The target is a thioredoxin-like fold domain-containing protein from Candidatus Desantisbacteria.

Target sequence: MVVKIFGKDSCDVCKSMQEKFKIFLEHWNIAGRVEVKYHSIDTVDGLAEAALQDATNVPAIIIEKGGQELIRWQGRAVESKEFKPHFESLIKEGSLNLNK

Starting nanobody, numbered sequentially along the chain: EVQLVESGGGLVQPGGSLRLSCAASGFLFDFWAMSWVRQAPGKGLEWVATISLDGSSTDYVDSVKGRFTISRDNAKKSLYLQMNSLRAEDTAVYYCARGVGPGDFFGYRGQGTLVTVSS

This is the structural model for those sequences.
């Protein structure tokens, strides 16, 4: 699975979203099975990717599985209760009672 | 560097009140749901309460509902727990943490603040 995050250099919320996904994926013990990609629209390649995905309203977050978009959010921060459901099958596979 | 510093604990009689504070630094506090957790002597960590990033939603473990109130001040980067009608079973070290609900709280744990409820 891939988490695509689109942001810009002046957007602290965008960078916070990248950190939030990494922290929760590590907490759920699935960080090795989910790739988090950050695309800056201040770069040529990042802007091109954002335009291709119609994801220029930053922060934009797209979750993909097998190259297919499952869900997206744009223009706001996202809380873990909104994104956790998309990882539940991976969490069950990797989850042990490790958070105590 | 992420820091969470708890304060406001102490010795209080049953039925008494305390207000705990947590000062946060080193992260975008306004973009994280926050929790209070506690550890009673000889027990594991217990989730107590959670507040959403903007303060609009709160949740509590059943044993503290109606007695404890979680709040936050995003301008001061601070989290609070108002504890009323305290009981001996509330005796614990209290910590603030990033995250939501049972099993999904984490982050850097400070030294905590000790609350002792005893006659």
């Amino acid at each position: 699975m891939v988490v695509k995050i689109f942001g810009k250099d002046s957007c602290d919320v965008c960078k916070s979203m990248q950190e939030k996904f990494k922290i929760f994926l590590e907490h759920w013990n699935i960080a090795g099975r989910v790739e988090v990609k950050y695309h800056s629209i201040d770069t040529v390649d990042g802007l091109a990717e954002a335009a291709l995905q119609d994801a220029t309203n930053v922060p934009a977050i797209i979750i993909e599985k097998g190259g297919q978009e499952l869900i997206r959010w744009q223009g706001r921060a996202v809380e873990s209760k909104e994104f956790k459901p998309h990882f539940e099958s991976l969490i069950k596979e990797g989850s042990l009672n490790l958070n105590k | 560097e992420v820091q969470l510093v708890e304060s406001g604990g102490g010795l209080v009689q049953p039925g008494g009140s305390l207000r705990l504070s947590c000062a946060a630094s080193g992260f975008l506090f306004d973009f994280w749901a926050m929790s209070w957790v506690r550890q009673a002597p000889g027990k594991g960590l217990e989730w107590v309460a959670t507040i959403s990033l903007d303060g609009s939603s709160t949740d509590y473990v059943d044993s503290v509902k109606g007695r404890f109130t979680i709040s936050r001040d995003n301008a001061k980067k601070s989290l609070y727990l108002q504890m009323n009608s305290l009981r001996a079973e509330d005796t614990a070290v209290y910590y603030c943490a990033r995250g939501v609900g049972p099993g999904d709280f984490f982050g850097y744990r400070g030294q905590g603040t000790l609350v002792t409820v005893s006659s």

All structures and outcomes here are computed predictions, and none has been confirmed by experiment.

With Phe31Ile, Leu53Arg and Gly99Glu in place, the nanobody is predicted to bind better than the starting design. In CDR1, Ile31 keeps the contacts with target Val13, Ala77 and Lys20 and adds packing against Ser16 and Lys20. In CDR2, Arg53 forms a salt bridge with target Glu79, where leucine only packed. In CDR3, Glu99 gains a hydrogen bond to target Ser80. No single replacement can be credited, and all three pass into the new parent.

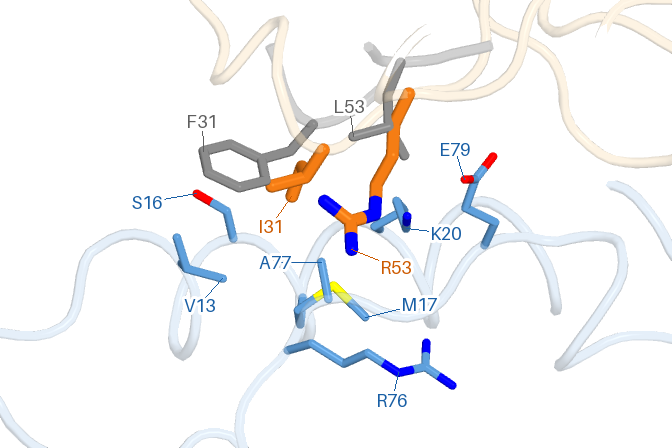
Phe31Ile and Leu53Arg, with old side chains gray, new ones orange, and target residues, including Val13, Lys20 and Glu79, blue. These views use one predicted model apiece and draw its polar contacts as dashes; the text counts only contacts that most of the models share.

As a variant of this parent, the mutant with Ile31Tyr, Ala33His and Arg53Glu is a far weaker predicted binder. It cannot be placed reliably on the target, so contacts offer no explanation. Repulsion between binder Glu53 and target Glu79 is only a conjecture.

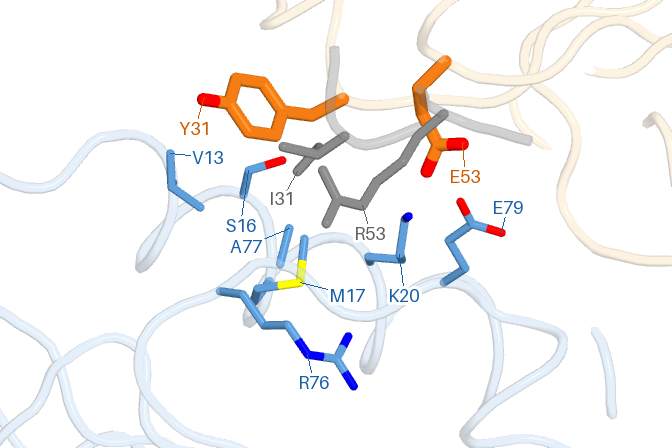
Ile31Tyr and Arg53Glu, shown with target Val13, Lys20, Arg76 and Glu79.

Carrying Leu28Pro, Trp32Phe and Arg53Leu, the modelled complex appears much less stable than the parent's. Leu28 rests on target Val13 and Ser16, whereas proline only grazes Ser16. The smaller ring of Phe32 reaches target Lys20 but no longer Ile23 or Phe24, and Leu53 gives up the salt bridge to Glu79. Any of these losses may contribute, and the parent stays.

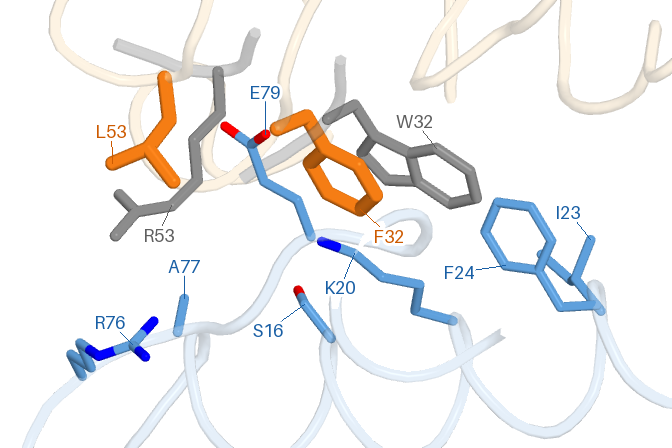
Arg53Leu and Trp32Phe, with target Lys20, Ile23, Phe24 and Glu79.

The Asp30Arg mutant is predicted to have higher affinity. This CDR1 aspartate makes no lasting contact, while arginine forms a salt bridge with target Asp12. The benefit could come from the new contact, from removing a negative charge near an acidic residue, or from both. Arg30 joins the parent.

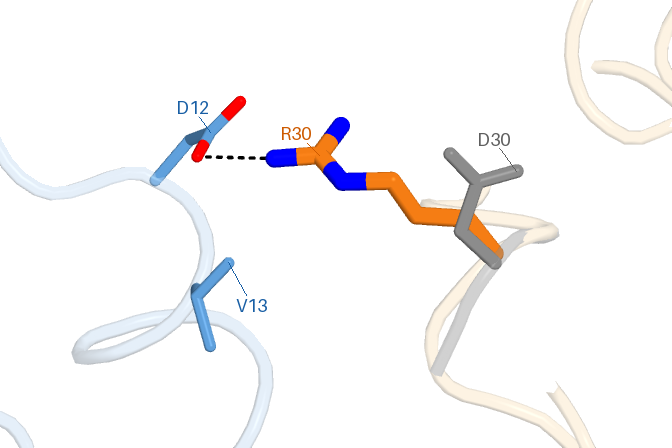
Asp30Arg beside target Asp12 and Val13.

With Ile31Leu in place, the nanobody is expected to bind far worse. Leucine still meets target Val13 and Met17 but stops packing against Ser16, Lys20 and Ala77. Nearby, binder Leu28 leaves Ser16 and Arg30 loses its salt bridge. Because the two side chains are isomers, shape is the likely cause: isoleucine, branching nearer the backbone, may seat the whole loop better. It is retained.

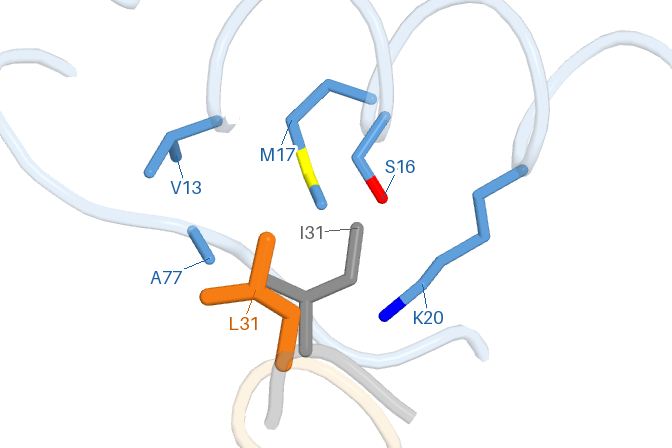
Ile31Leu among target Val13, Ser16, Met17, Lys20 and Ala77.

Relative to the parent, the mutant combining Ala33Asn, Arg53Phe and Glu99His is computed to be a much weaker binder. Position 33 hardly reaches target Glu79 with either side chain. Phe53 lies against Glu79 without arginine's salt bridge or backbone hydrogen bond, and His99 loses the hydrogen bond to target Ser80. This polar patch probably prefers its earlier partners, although the three effects cannot be separated.

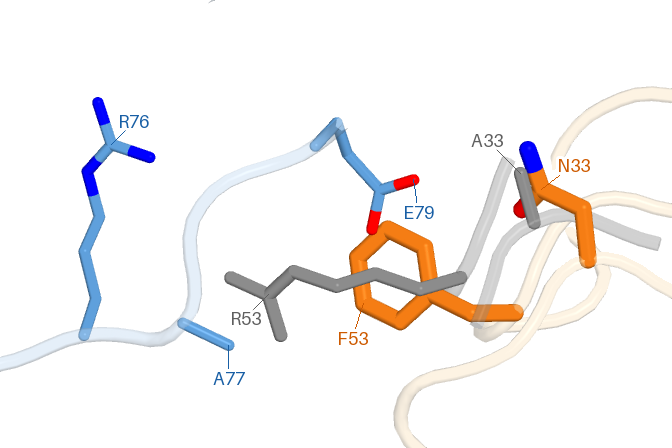
Arg53Phe and Ala33Asn, with target Arg76, Ala77 and Glu79.

Carrying Gly101Glu, the complex is predicted to be more stable than the parent's. The CDR3 glycine offers a backbone hydrogen bond to target Ser80, while glutamate instead pairs with Lys84. Other contacts shift too: binder Glu99 gains a salt bridge to target Lys20, and Arg53 loses its bridge to Glu79. Better charge matching with the target's lysines plausibly outweighs the losses, and this mutant becomes the parent.

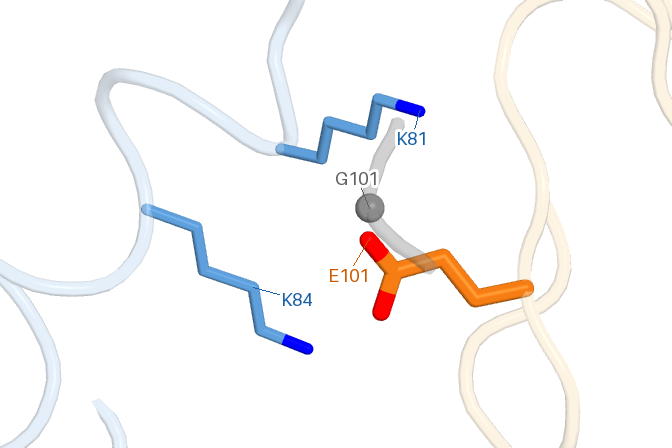
Gly101Glu near target Lys81 and Lys84, with the old binder overlaid on the new pose.

The Phe106Asn mutant shows a large drop in predicted affinity. Phe106, in CDR3, lies across Ile23, Phe24 and His27 on a target helix, and asparagine reaches only His27. A small polar amide is probably a poor cover for this largely hydrophobic surface, so phenylalanine stays.

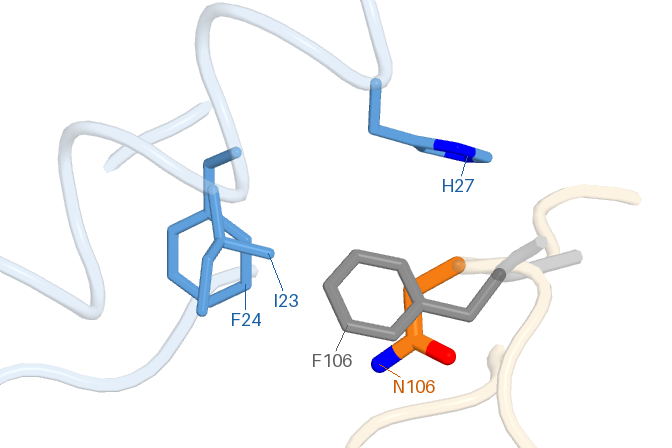
Phe106Asn facing target Ile23, Phe24 and His27.

With Arg30Tyr in place, the nanobody is expected to bind about as well as the parent. Tyrosine trades the salt bridge with target Asp12 for packing against Val13. A positive charge thus seems dispensable here: both residues make a contact, and both avoid the original negative charge. The parent keeps Arg30.

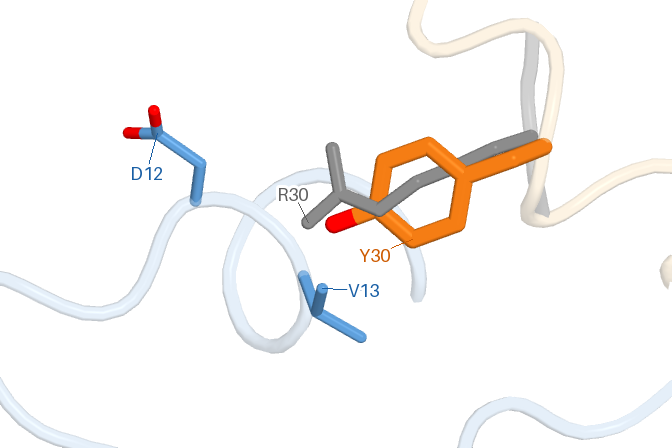
Arg30Tyr beside target Asp12 and Val13.

As a variant of the parent, Leu28His is a weaker predicted binder. Both side chains lie against target Asp12, Val13 and Ser16, so the contacts do not explain the difference. The more polar histidine may simply suit Val13 less well.

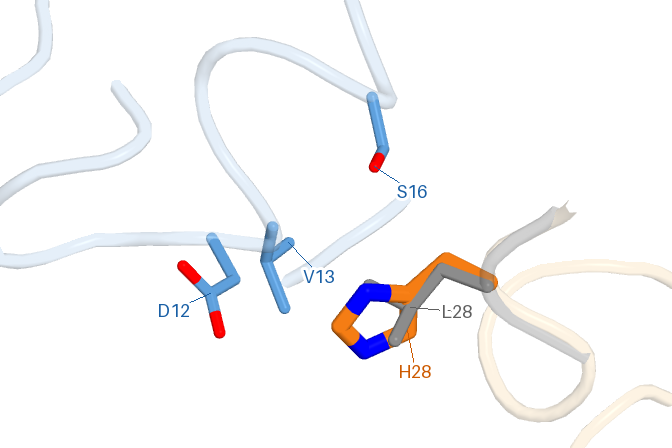
Leu28His against target Asp12, Val13 and Ser16.

Carrying Asp104Trp, the modelled complex appears less stable than the parent's. This CDR3 aspartate forms hydrogen bonds with target His27 and Trp28 and a salt bridge with Lys84. Tryptophan keeps only the bond to His27 and packs against Phe24 and His27, while binder Phe106 loses touch with His27. The added bulk seems to compete with existing packing while sacrificing polar contacts.

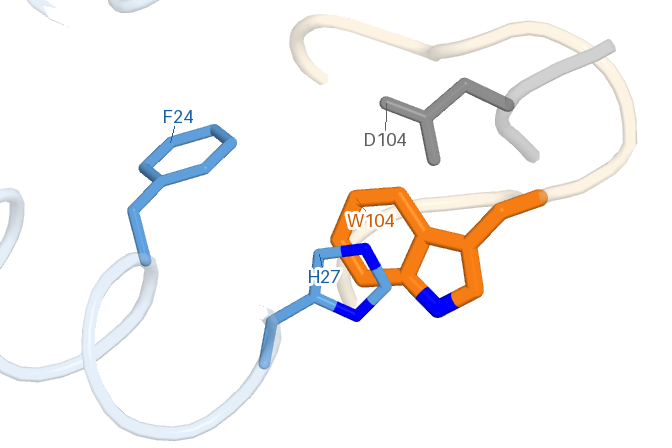
Asp104Trp near target Phe24 and His27, with the old binder overlaid on the new pose.

The mutant bearing Arg30Leu, Trp32Tyr and Asp104Asn has sharply lower computed affinity. Leu30 cannot pair with target Asp12 and only brushes Val13. Tyr32, like Phe32 earlier, reaches target Lys20 but misses Ile23 and Phe24. Asn104 holds target His27 but loses Trp28 and Lys84. The cost cannot be assigned to any one replacement, and none is kept.

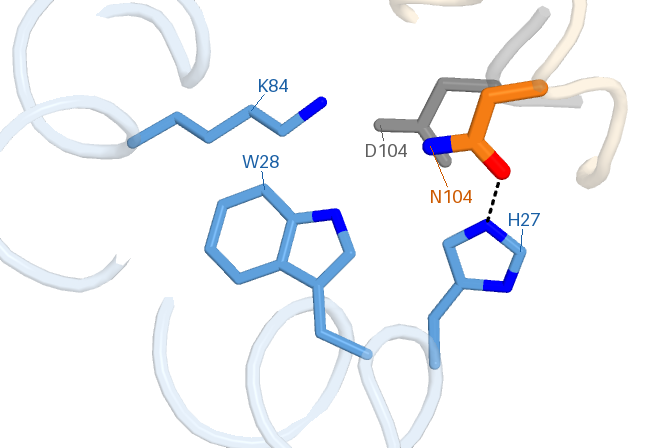
Asp104Asn with target His27, Trp28 and Lys84.

With Gly107Leu in place, predicted binding is about the same. Glycine scarcely reaches target His27 and leucine finds no consistent partner, which suggests that this CDR3 position lies at the margin of the interface. The parent keeps glycine.

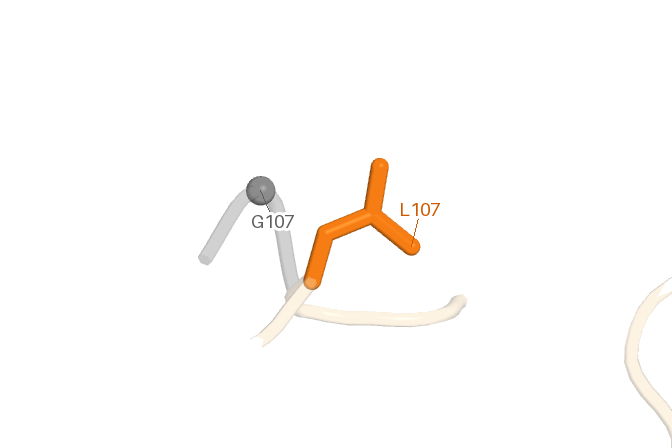
Gly107Leu, with no target residue near enough to be drawn.

Compared with the parent, Glu101Asp is predicted to be about as effective a binder. The shorter acid still pairs with target Lys84, so charge seems to matter more than length. Binder Asp104 meanwhile loses its links to target Trp28 and Lys84 and packs against His27, suggesting that those links are not indispensable. Glu101 remains.

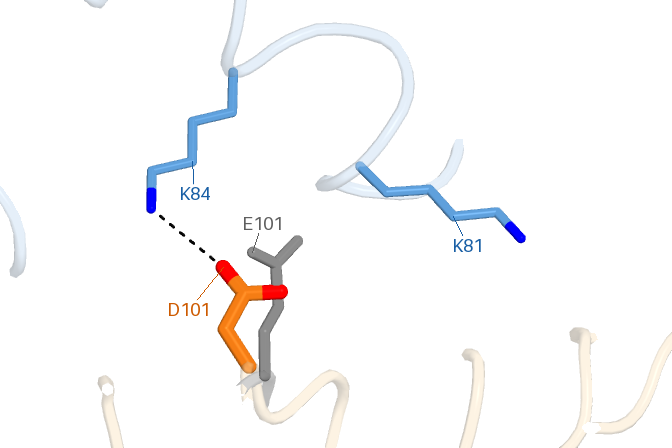
Glu101Asp near target Lys81 and Lys84.

Carrying Ile31Phe, Arg53Leu and Phe106Tyr, the complex is computed to be less stable than the parent's. Phe31 gains target Asp12 but stops packing against Lys20, and binder Leu28 loses Val13 and Ser16, perhaps crowded by the ring. Leu53 keeps target Glu79 but loses Ala77, while Tyr106 retains phenylalanine's partners. The contacts point toward positions 31 and 53 without isolating either.

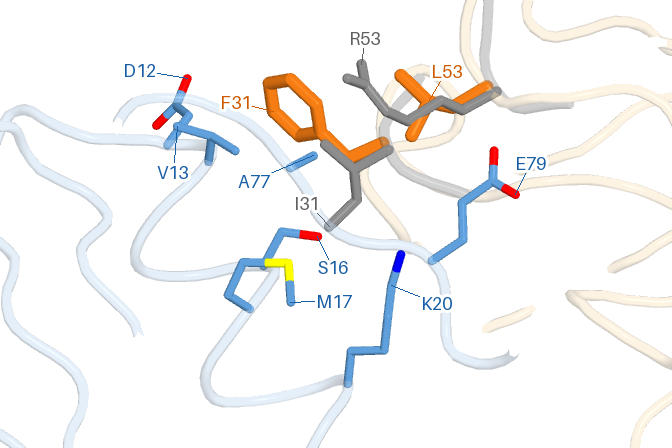
Ile31Phe and Arg53Leu, with target Asp12, Val13, Lys20, Ala77 and Glu79.

The Asp104Leu mutant is predicted to have lower affinity. Leucine exchanges the polar contacts with target His27, Trp28 and Lys84 for packing against Ile23, Phe24 and His27, and binder Phe106 loses Ile23. As with tryptophan, a hydrophobic residue here appears to intrude on a surface that Phe106 already covers. The parent stays.

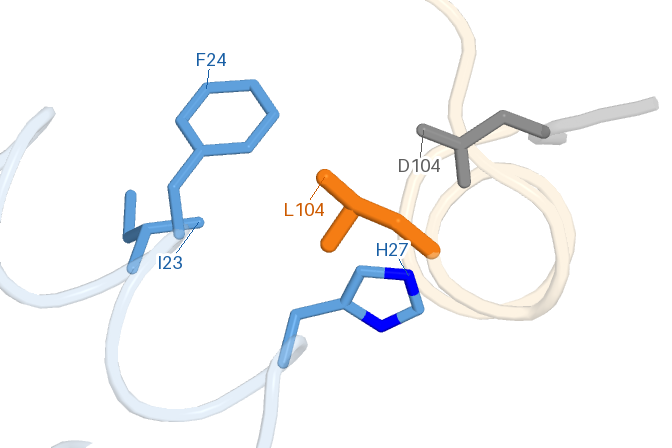
Asp104Leu near target Ile23, Phe24 and His27, with the old binder overlaid on the new pose.

The best design of the series carries Asp30Arg, Phe31Ile, Leu53Arg, Gly99Glu and Gly101Glu. It is predicted to bind far better than the starting nanobody, and its interface is modelled with confidence.

Final sequence: EVQLVESGGGLVQPGGSLRLSCAASGFLFRIWAMSWVRQAPGKGLEWVATISRDGSSTDYVDSVKGRFTISRDNAKKSLYLQMNSLRAEDTAVYYCAREVEPGDFFGYRGQGTLVTVSS

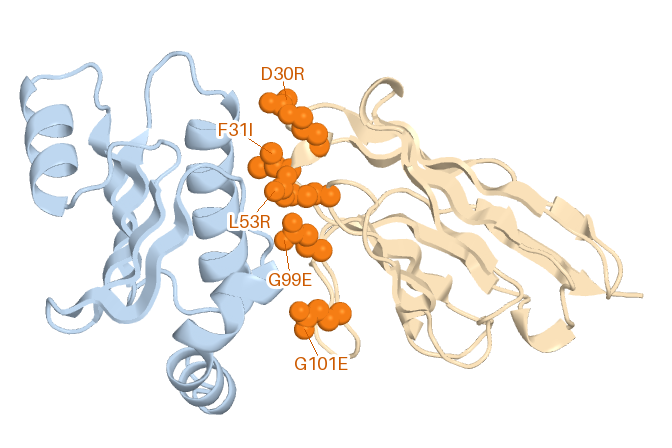
The final complex, with the target pale blue, the binder pale orange, and side chains that differ from the start as orange spheres.

Against this target, the predictions favor closely fitted hydrophobic side chains along the helical surface from Val13 to His27. On the binder, these are Leu28 against target Val13 and Ser16, Ile31 between Val13, Lys20 and Ala77, and the large rings of Trp32 and Phe106 over Ile23 and Phe24.

Around this core they favor polar partners: binder Glu99 for target Lys20 and Ser80, either acid at 101 for Lys84, and Asp104 beside His27. Binder position 30 accepts arginine or tyrosine near target Asp12 and Val13, and Arg53 lies against target Ala77 and Glu79. The support for Trp32, Arg53 and Glu99 comes only from combined replacements.

The predictions argue against aspartate at binder position 30, histidine at 28 and bulky hydrophobic residues at 104. Among single replacements, they argue most strongly against leucine at 31 and asparagine at 106.